The target is a YncE family protein from Peribacillus frigoritolerans.

Target sequence: MPPTADATAFPQLVGSEPYGAALSPDDKLLFASNKADHTIDVINVADHRIVKTIGGFKEPRQAIVFSQDGDQAYVLNRDLSIARVDVKTYTITDIIQDK

Starting minibinder: SEEEEMVMMLKRKFMILLRLARKIMLSDPGLPPRMVRRMLRAAFREEREEAGPEYRELIDELEEKALEMLEEIHEELEEMRRRRRRRRRRRRRH

This is the structural model for those sequences.
Amino acid sequence: MPPTADATAFPQLVGSEPYGAALSPDDKLLFASNKADHTIDVINVADHRIVKTIGGFKEPRQAIVFSQDGDQAYVLNRDLSIARVDVKTYTITDIIQDK
Amino acid sequence: SEEEEMVMMLKRKFMILLRLARKIMLSDPGLPPRMVRRMLRAAFREEREEAGPEYRELIDELEEKALEMLEEIHEELEEMRRRRRRRRRRRRRH
């Protein structure tokens, strides 16, 4: 089989159309935003496996950053709100808005 | 006009992004300023992709201004924190 057959499994490792991505400070986790699906895929870097798909975002964009200790992630949504994610539990814990 | 509406929208997004950056820097001391800068750069990069080439110069100017103002905000927060520590030390000695 050509290498492209291995690439057909690639969508299962990430959402349908990944938009932005960021590595956790310890390089063990990759957060990848899926704008069309309103999700973030959490990917184990060593084995490329999705360990969690977090829902509840509002068209998450390219801007994903981590706190220094890696315990929090911040995801910018299209409506210019920021979702704060607890990295230990894979949950959205706060939505930070301008008003 | 359509151009005037786009310019107003871009300036509005600039102001909202700065207010958000200030909020998260105030509320989360574990989020280093360089990460807030990275978030802003990614946001303006996405605006360039959406708005098209005719607005590139304006978006570049807004991004540069935003990063300058972010540095000022960071310096202000650090000075406020140093003053609070000095005031607490003086009060405890009396």

Every structure and outcome here is a computer prediction, and no binding was measured.

## Trial 1: Both helices and the loop

Q: What does K23N+S27Q+L31H+E46G do to the binder?

A: It is predicted to diminish binding sharply. Originally, Lys23 hydrogen-bonds to the target's Gln97 and Asp98 backbone, Ser27 bonds to target Arg84, Leu31 rests on target Tyr74, and Glu46 forms a salt bridge with target Arg61. The variant has no reliable pose, and no single change can be blamed.

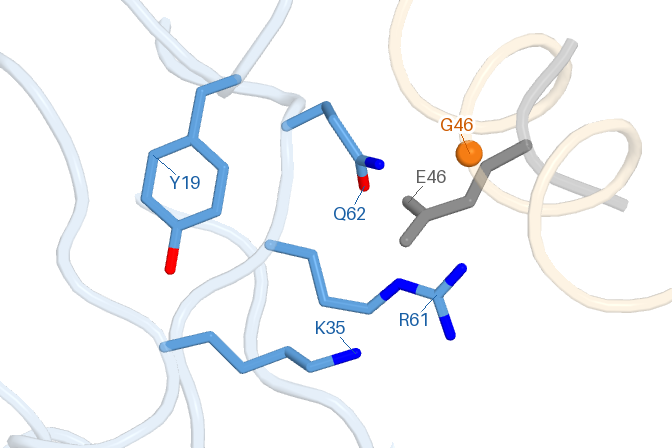
E46G near target Tyr19, Arg61 and Gln62, with the old side chain gray, the new one orange and target residues blue. Throughout, dashed lines are the polar contacts of just the one model drawn; the discussion ignores those that don't recur across predictions.

## Trial 2: Four charged or aliphatic residues

Q: How does R19F+K23V+L31F+E50Q fare?

A: It scores far below the starting design. The changes remove the charges that pair binder Arg19 with target Asp98, and binder Glu50 with target Arg61 and Arg78. Those losses may matter, but the complex is too uncertain to tell.

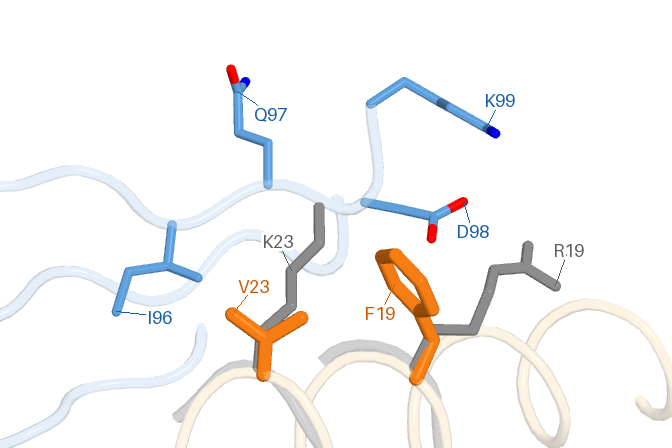
R19F and K23V overlaid on the earlier pose, beside target Ile96, Gln97, Asp98 and Lys99.

## Trial 3: Lys23 and the second helix

Q: What about K23E+M35Y+R38K+E49Q?

A: The calculation strongly disfavors it and finds no dependable pose. Binder Met35 and Arg38 previously touched target Val65. Glutamate at 23 cannot donate lysine's hydrogen bonds and might repel target Asp98, though its effect is not isolated.

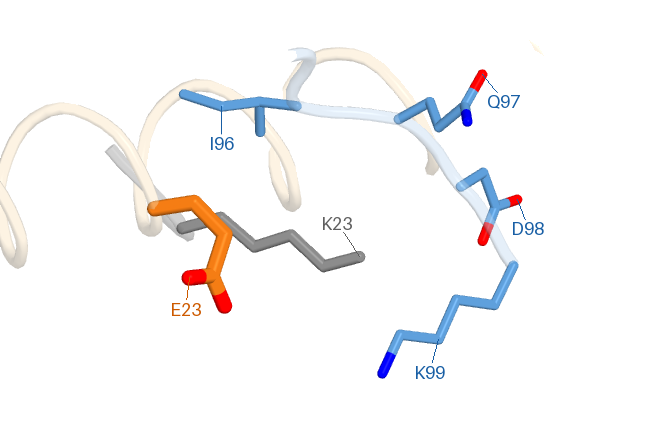
K23E beside target Ile96, Gln97, Asp98 and Lys99.

## Trial 4: Position 49

Q: Does the charge reversal E49K matter?

A: Computed binding holds about steady. In the binder's second helix, Glu49 hydrogen-bonds to target Gln62, while lysine only grazes it. That bond appears dispensable, and the starting design stays.

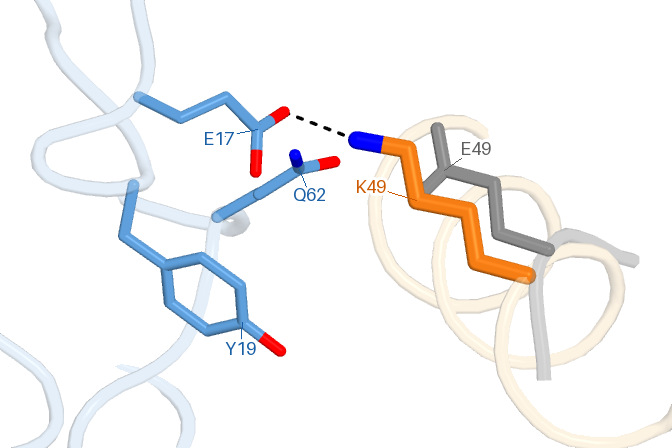
E49K near target Glu17, Tyr19 and Gln62.

## Trial 5: Position 19

Q: What happens with R19H in the first helix?

A: Computed binding goes down. Histidine touches and hydrogen-bonds to target Asp98 but, being mostly neutral, does not reproduce arginine's salt bridge. Binder Lys23 also loses its bond to the Asp98 backbone. A full positive charge seems useful here.

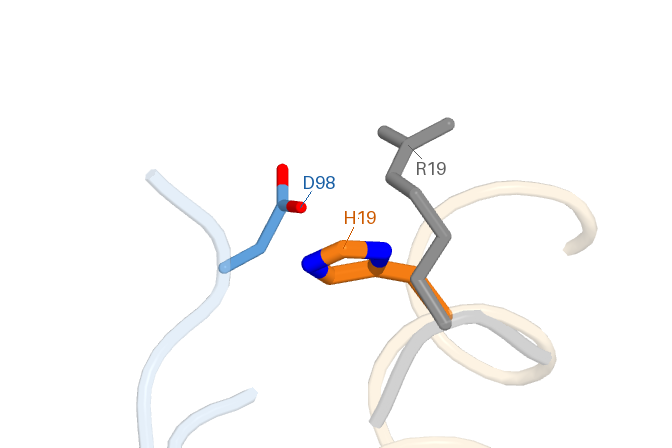
R19H beside target Asp98.

## Trial 6: Loop, second helix and third helix

Q: How does the binder respond to G30N+M39D+M69E+R84A?

A: It scores far below the best design so far. Asn30 adds a hydrogen bond to target Asp69, and binder positions 69 and 84 make no lasting target contact. Met39 lay against target Ala63, Val65, Tyr74 and Ile82; aspartate gives up the last two and bonds to the backbone of Ile64 and Val65. Putting a charge in this greasy patch is a plausible, unproven cause.

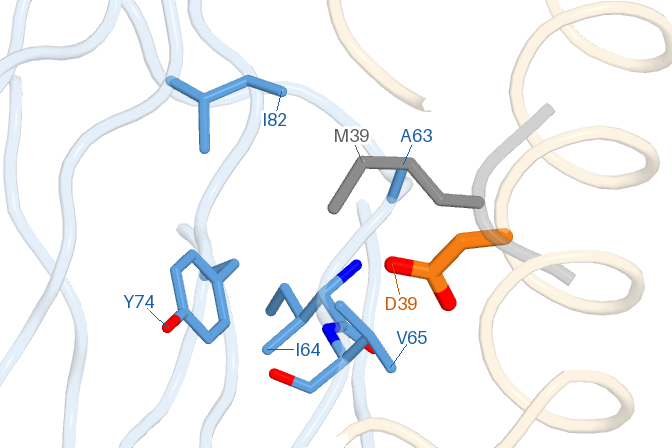
M39D among target Ala63, Ile64, Val65, Tyr74 and Ile82.

## Trial 7: Positions 17, 19, 28 and 47

Q: What is the effect of L17K+R19K+D28L+E47Y?

A: Computed binding drops steeply, with no trustworthy pose. Lysine puts a charge where binder Leu17 met target Leu76. Leu28 cannot keep aspartate's hydrogen bond to target Tyr74, nor can Tyr47 keep the salt bridge to target Arg61. Any of these could contribute.

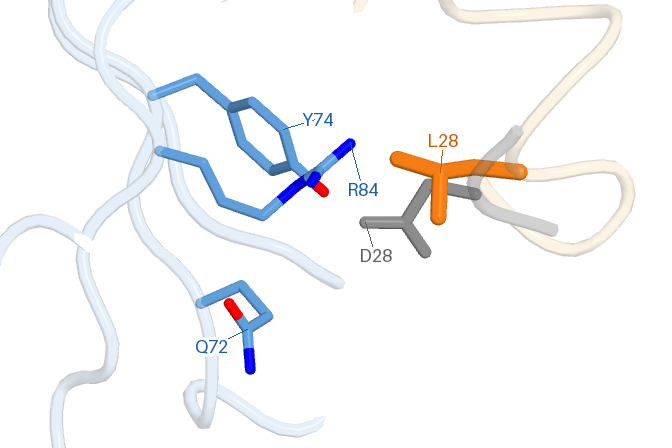
D28L overlaid on the earlier pose, near target Gln72, Tyr74 and Arg84.

## Trial 8: Position 17

Q: What does L17I do on its own?

A: It is strongly disfavored by the calculation. The side chain switches from target Leu76 to Leu80, and binder Ile24 picks up target Tyr74. Isoleucine branches closer to the backbone and may fit this spot less well, but the contacts hardly explain so large an effect.

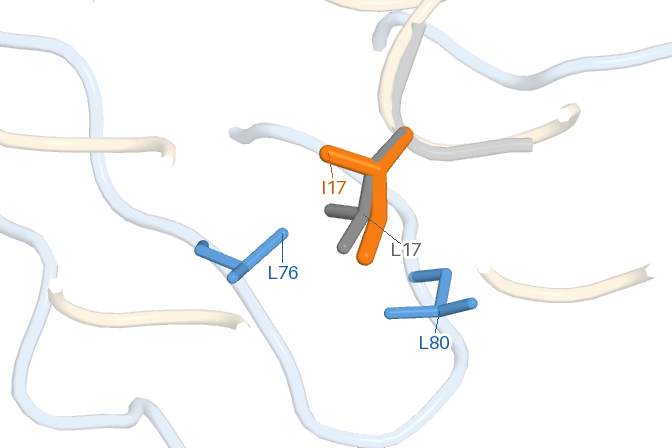
L17I beside target Leu76 and Leu80.

## Trial 9: Position 31

Q: And L31I, in the binder's loop?

A: It scores below the best design so far. Isoleucine keeps leucine's contact with target Tyr74 and adds Ser67, but binder Ile24 loses target Ile96. The new shape may disturb packing along the first helix.

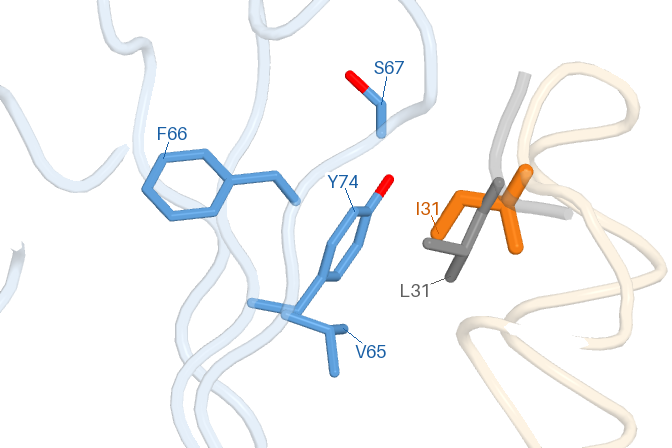
L31I near target Val65, Phe66, Ser67 and Tyr74.

## Trial 10: Position 20

Q: How does L20W turn out?

A: It is predicted to diminish binding greatly. Binder Leu20 nestles among target Leu80, Ile82, Ile96 and Gln97. With tryptophan, no convincing pose emerges, suggesting that its double ring is too bulky for this site.

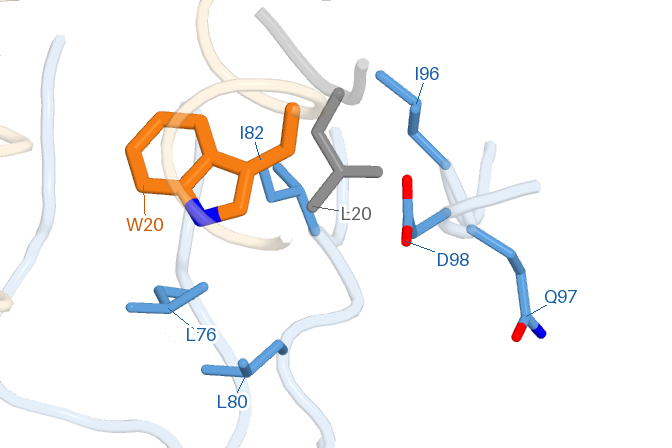
L20W among target Leu76, Leu80, Ile82, Ile96, Gln97 and Asp98.

## Trial 11: Position 32

Q: What follows from P32T in the loop?

A: It is predicted to boost binding. Threonine only brushes target Gln68, which proline rested against. Meanwhile binder Ile24 gains target Tyr74, Met35 shifts from target Val65 to Ser67 and Gln68, and Arg38 leaves Val65. Removing proline's rigid ring may let the loop settle differently. P32T is carried forward.

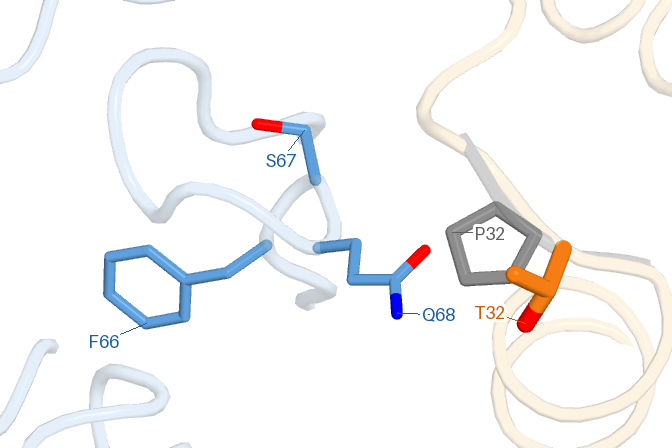
P32T beside target Phe66, Ser67 and Gln68.

## Trial 12: Position 35

Q: With Thr32 in place, what does M35D do?

A: It scores about level with the best design so far and is not kept. Aspartate trades methionine's packing against target Ser67 and Gln68 for glancing contacts, while binder Glu46 gains a hydrogen bond to target Tyr19. Methionine seems unnecessary here.

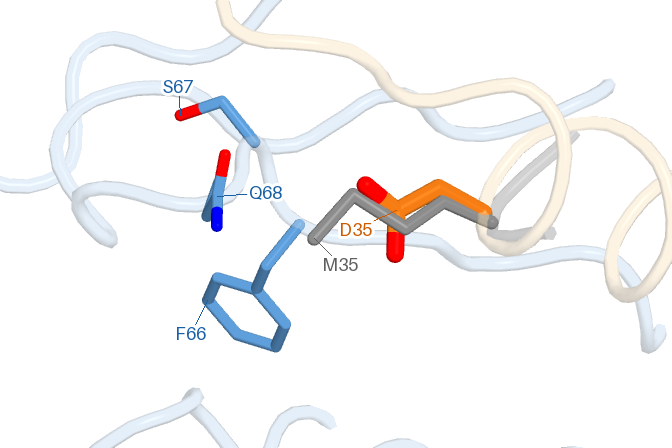
M35D near target Phe66, Ser67 and Gln68.

## Trial 13: Position 45

Q: Does R45K make a difference?

A: Computed binding is essentially unchanged. Both long, positive side chains hydrogen-bond from the second helix to target Gln62, so either appears to serve. Arg45 stays.

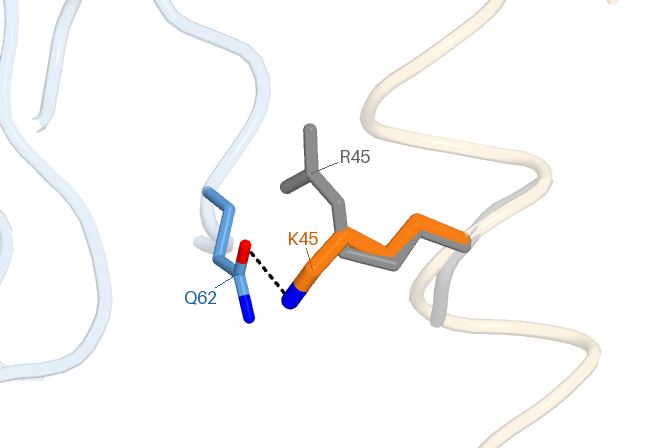
R45K beside target Gln62.

## Trial 14: Positions 30, 35, 42 and 54

Q: What comes of G30S+M35D+A42I+E54Q?

A: The calculation favors it over the best design so far. Binder Ser30 keeps glycine's backbone hydrogen bond with target Gln68 and adds a bond and packing with Asp69. Ile42 offers more hydrophobic surface to the same partners as alanine, target Gln62 and Ala63. Asp35 again makes only light contact, and Gln54 has no stable partner on the target.

Since M35D alone made little difference, Ser30 and Ile42 are plausible contributors, but neither is isolated. All four changes carry forward.

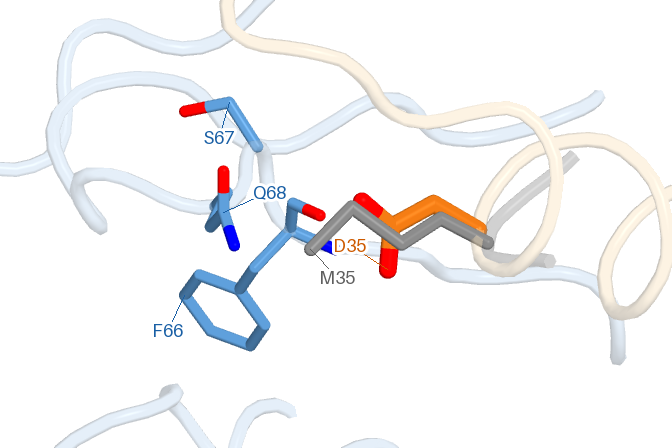
M35D near target Phe66, Ser67 and Gln68.

## Trial 15: Position 28

Q: What does D28G do in the loop?

A: Computed binding goes down sharply. Aspartate both touches and hydrogen-bonds to target Tyr74, which glycine scarcely reaches. Binder Leu31 gains target Val65, but Ile24 loses target Ile96 and Ser27 loses its bond to target Arg84. Asp28 may therefore help position its neighbors too.

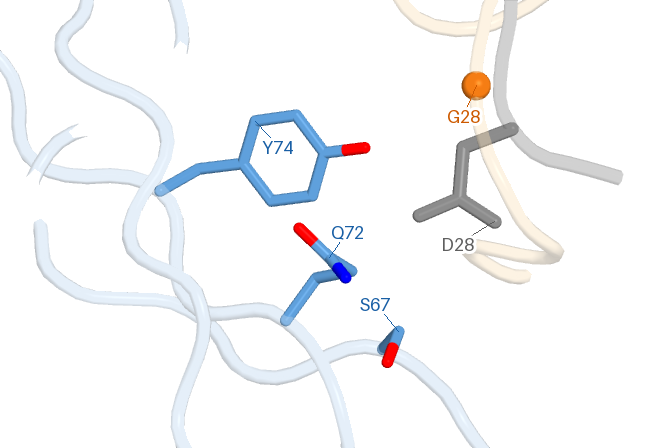
D28G near target Ser67, Gln72 and Tyr74.

## Trial 16: Position 46

Q: How does the charge reversal E46R fare?

A: It is predicted to diminish binding. Binder Glu46 pairs with target Arg61 and bonds to the Gln62 backbone. Arginine loses both interactions and lies near target Arg78, where repulsion is likely. Binder Glu50 also loses its bridge to Arg61, and Leu20 its contact with target Leu80.

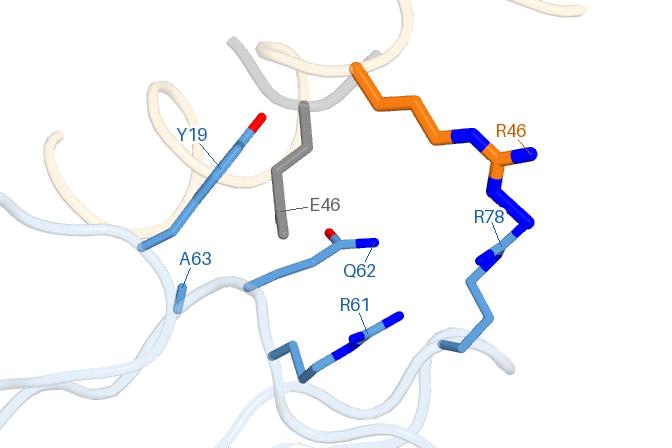
E46R near target Tyr19, Arg61, Gln62, Ala63 and Arg78.

## What this target wants

The best design overall comes from trial 14. It carries G30S+P32T+M35D+A42I+E54Q and scores above the start, with a confidently predicted interface.

Final sequence: SEEEEMVMMLKRKFMILLRLARKIMLSDPSLTPRDVRRMLRIAFREEREEAGPQYRELIDELEEKALEMLEEIHEELEEMRRRRRRRRRRRRRH

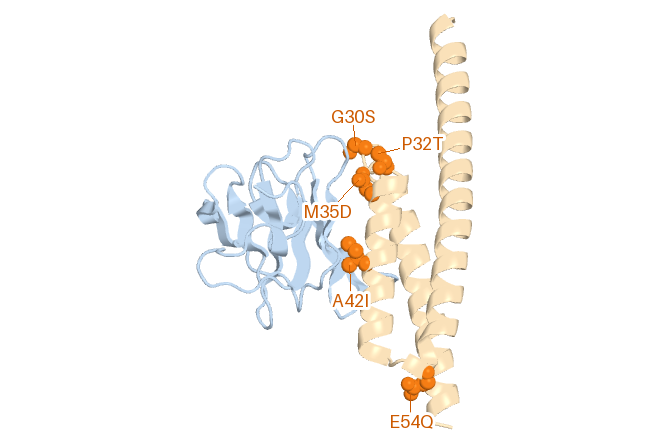
The final complex, with the target pale blue, the binder pale orange and side chains that differ from the start as orange spheres.

The predictions favor closely fitted hydrophobic side chains against the target's strands: binder Leu17 on Leu76, Leu20 among Leu80, Ile82 and Ile96, and Leu31 on Tyr74. Binder Ile24 and Met39 complete this patch. Tryptophan at 20 and isoleucine at 17 or 31 are disfavored, and a charge at 39 is suspect.

Around the patch, they favor complementary polar groups: binder Arg19 for target Asp98, Asp28 for target Tyr74, and Glu46 for target Arg61. Avoid histidine at 19, glycine at 28 and arginine at 46. Binder Lys23, Ser27 and Glu50 also keep polar contacts, though none is tested alone.

Threonine is preferred to proline at binder position 32, while Ser30 and Ile42 are favored only as part of a group. Positions 35, 45 and 49 tolerate the substitutions tried.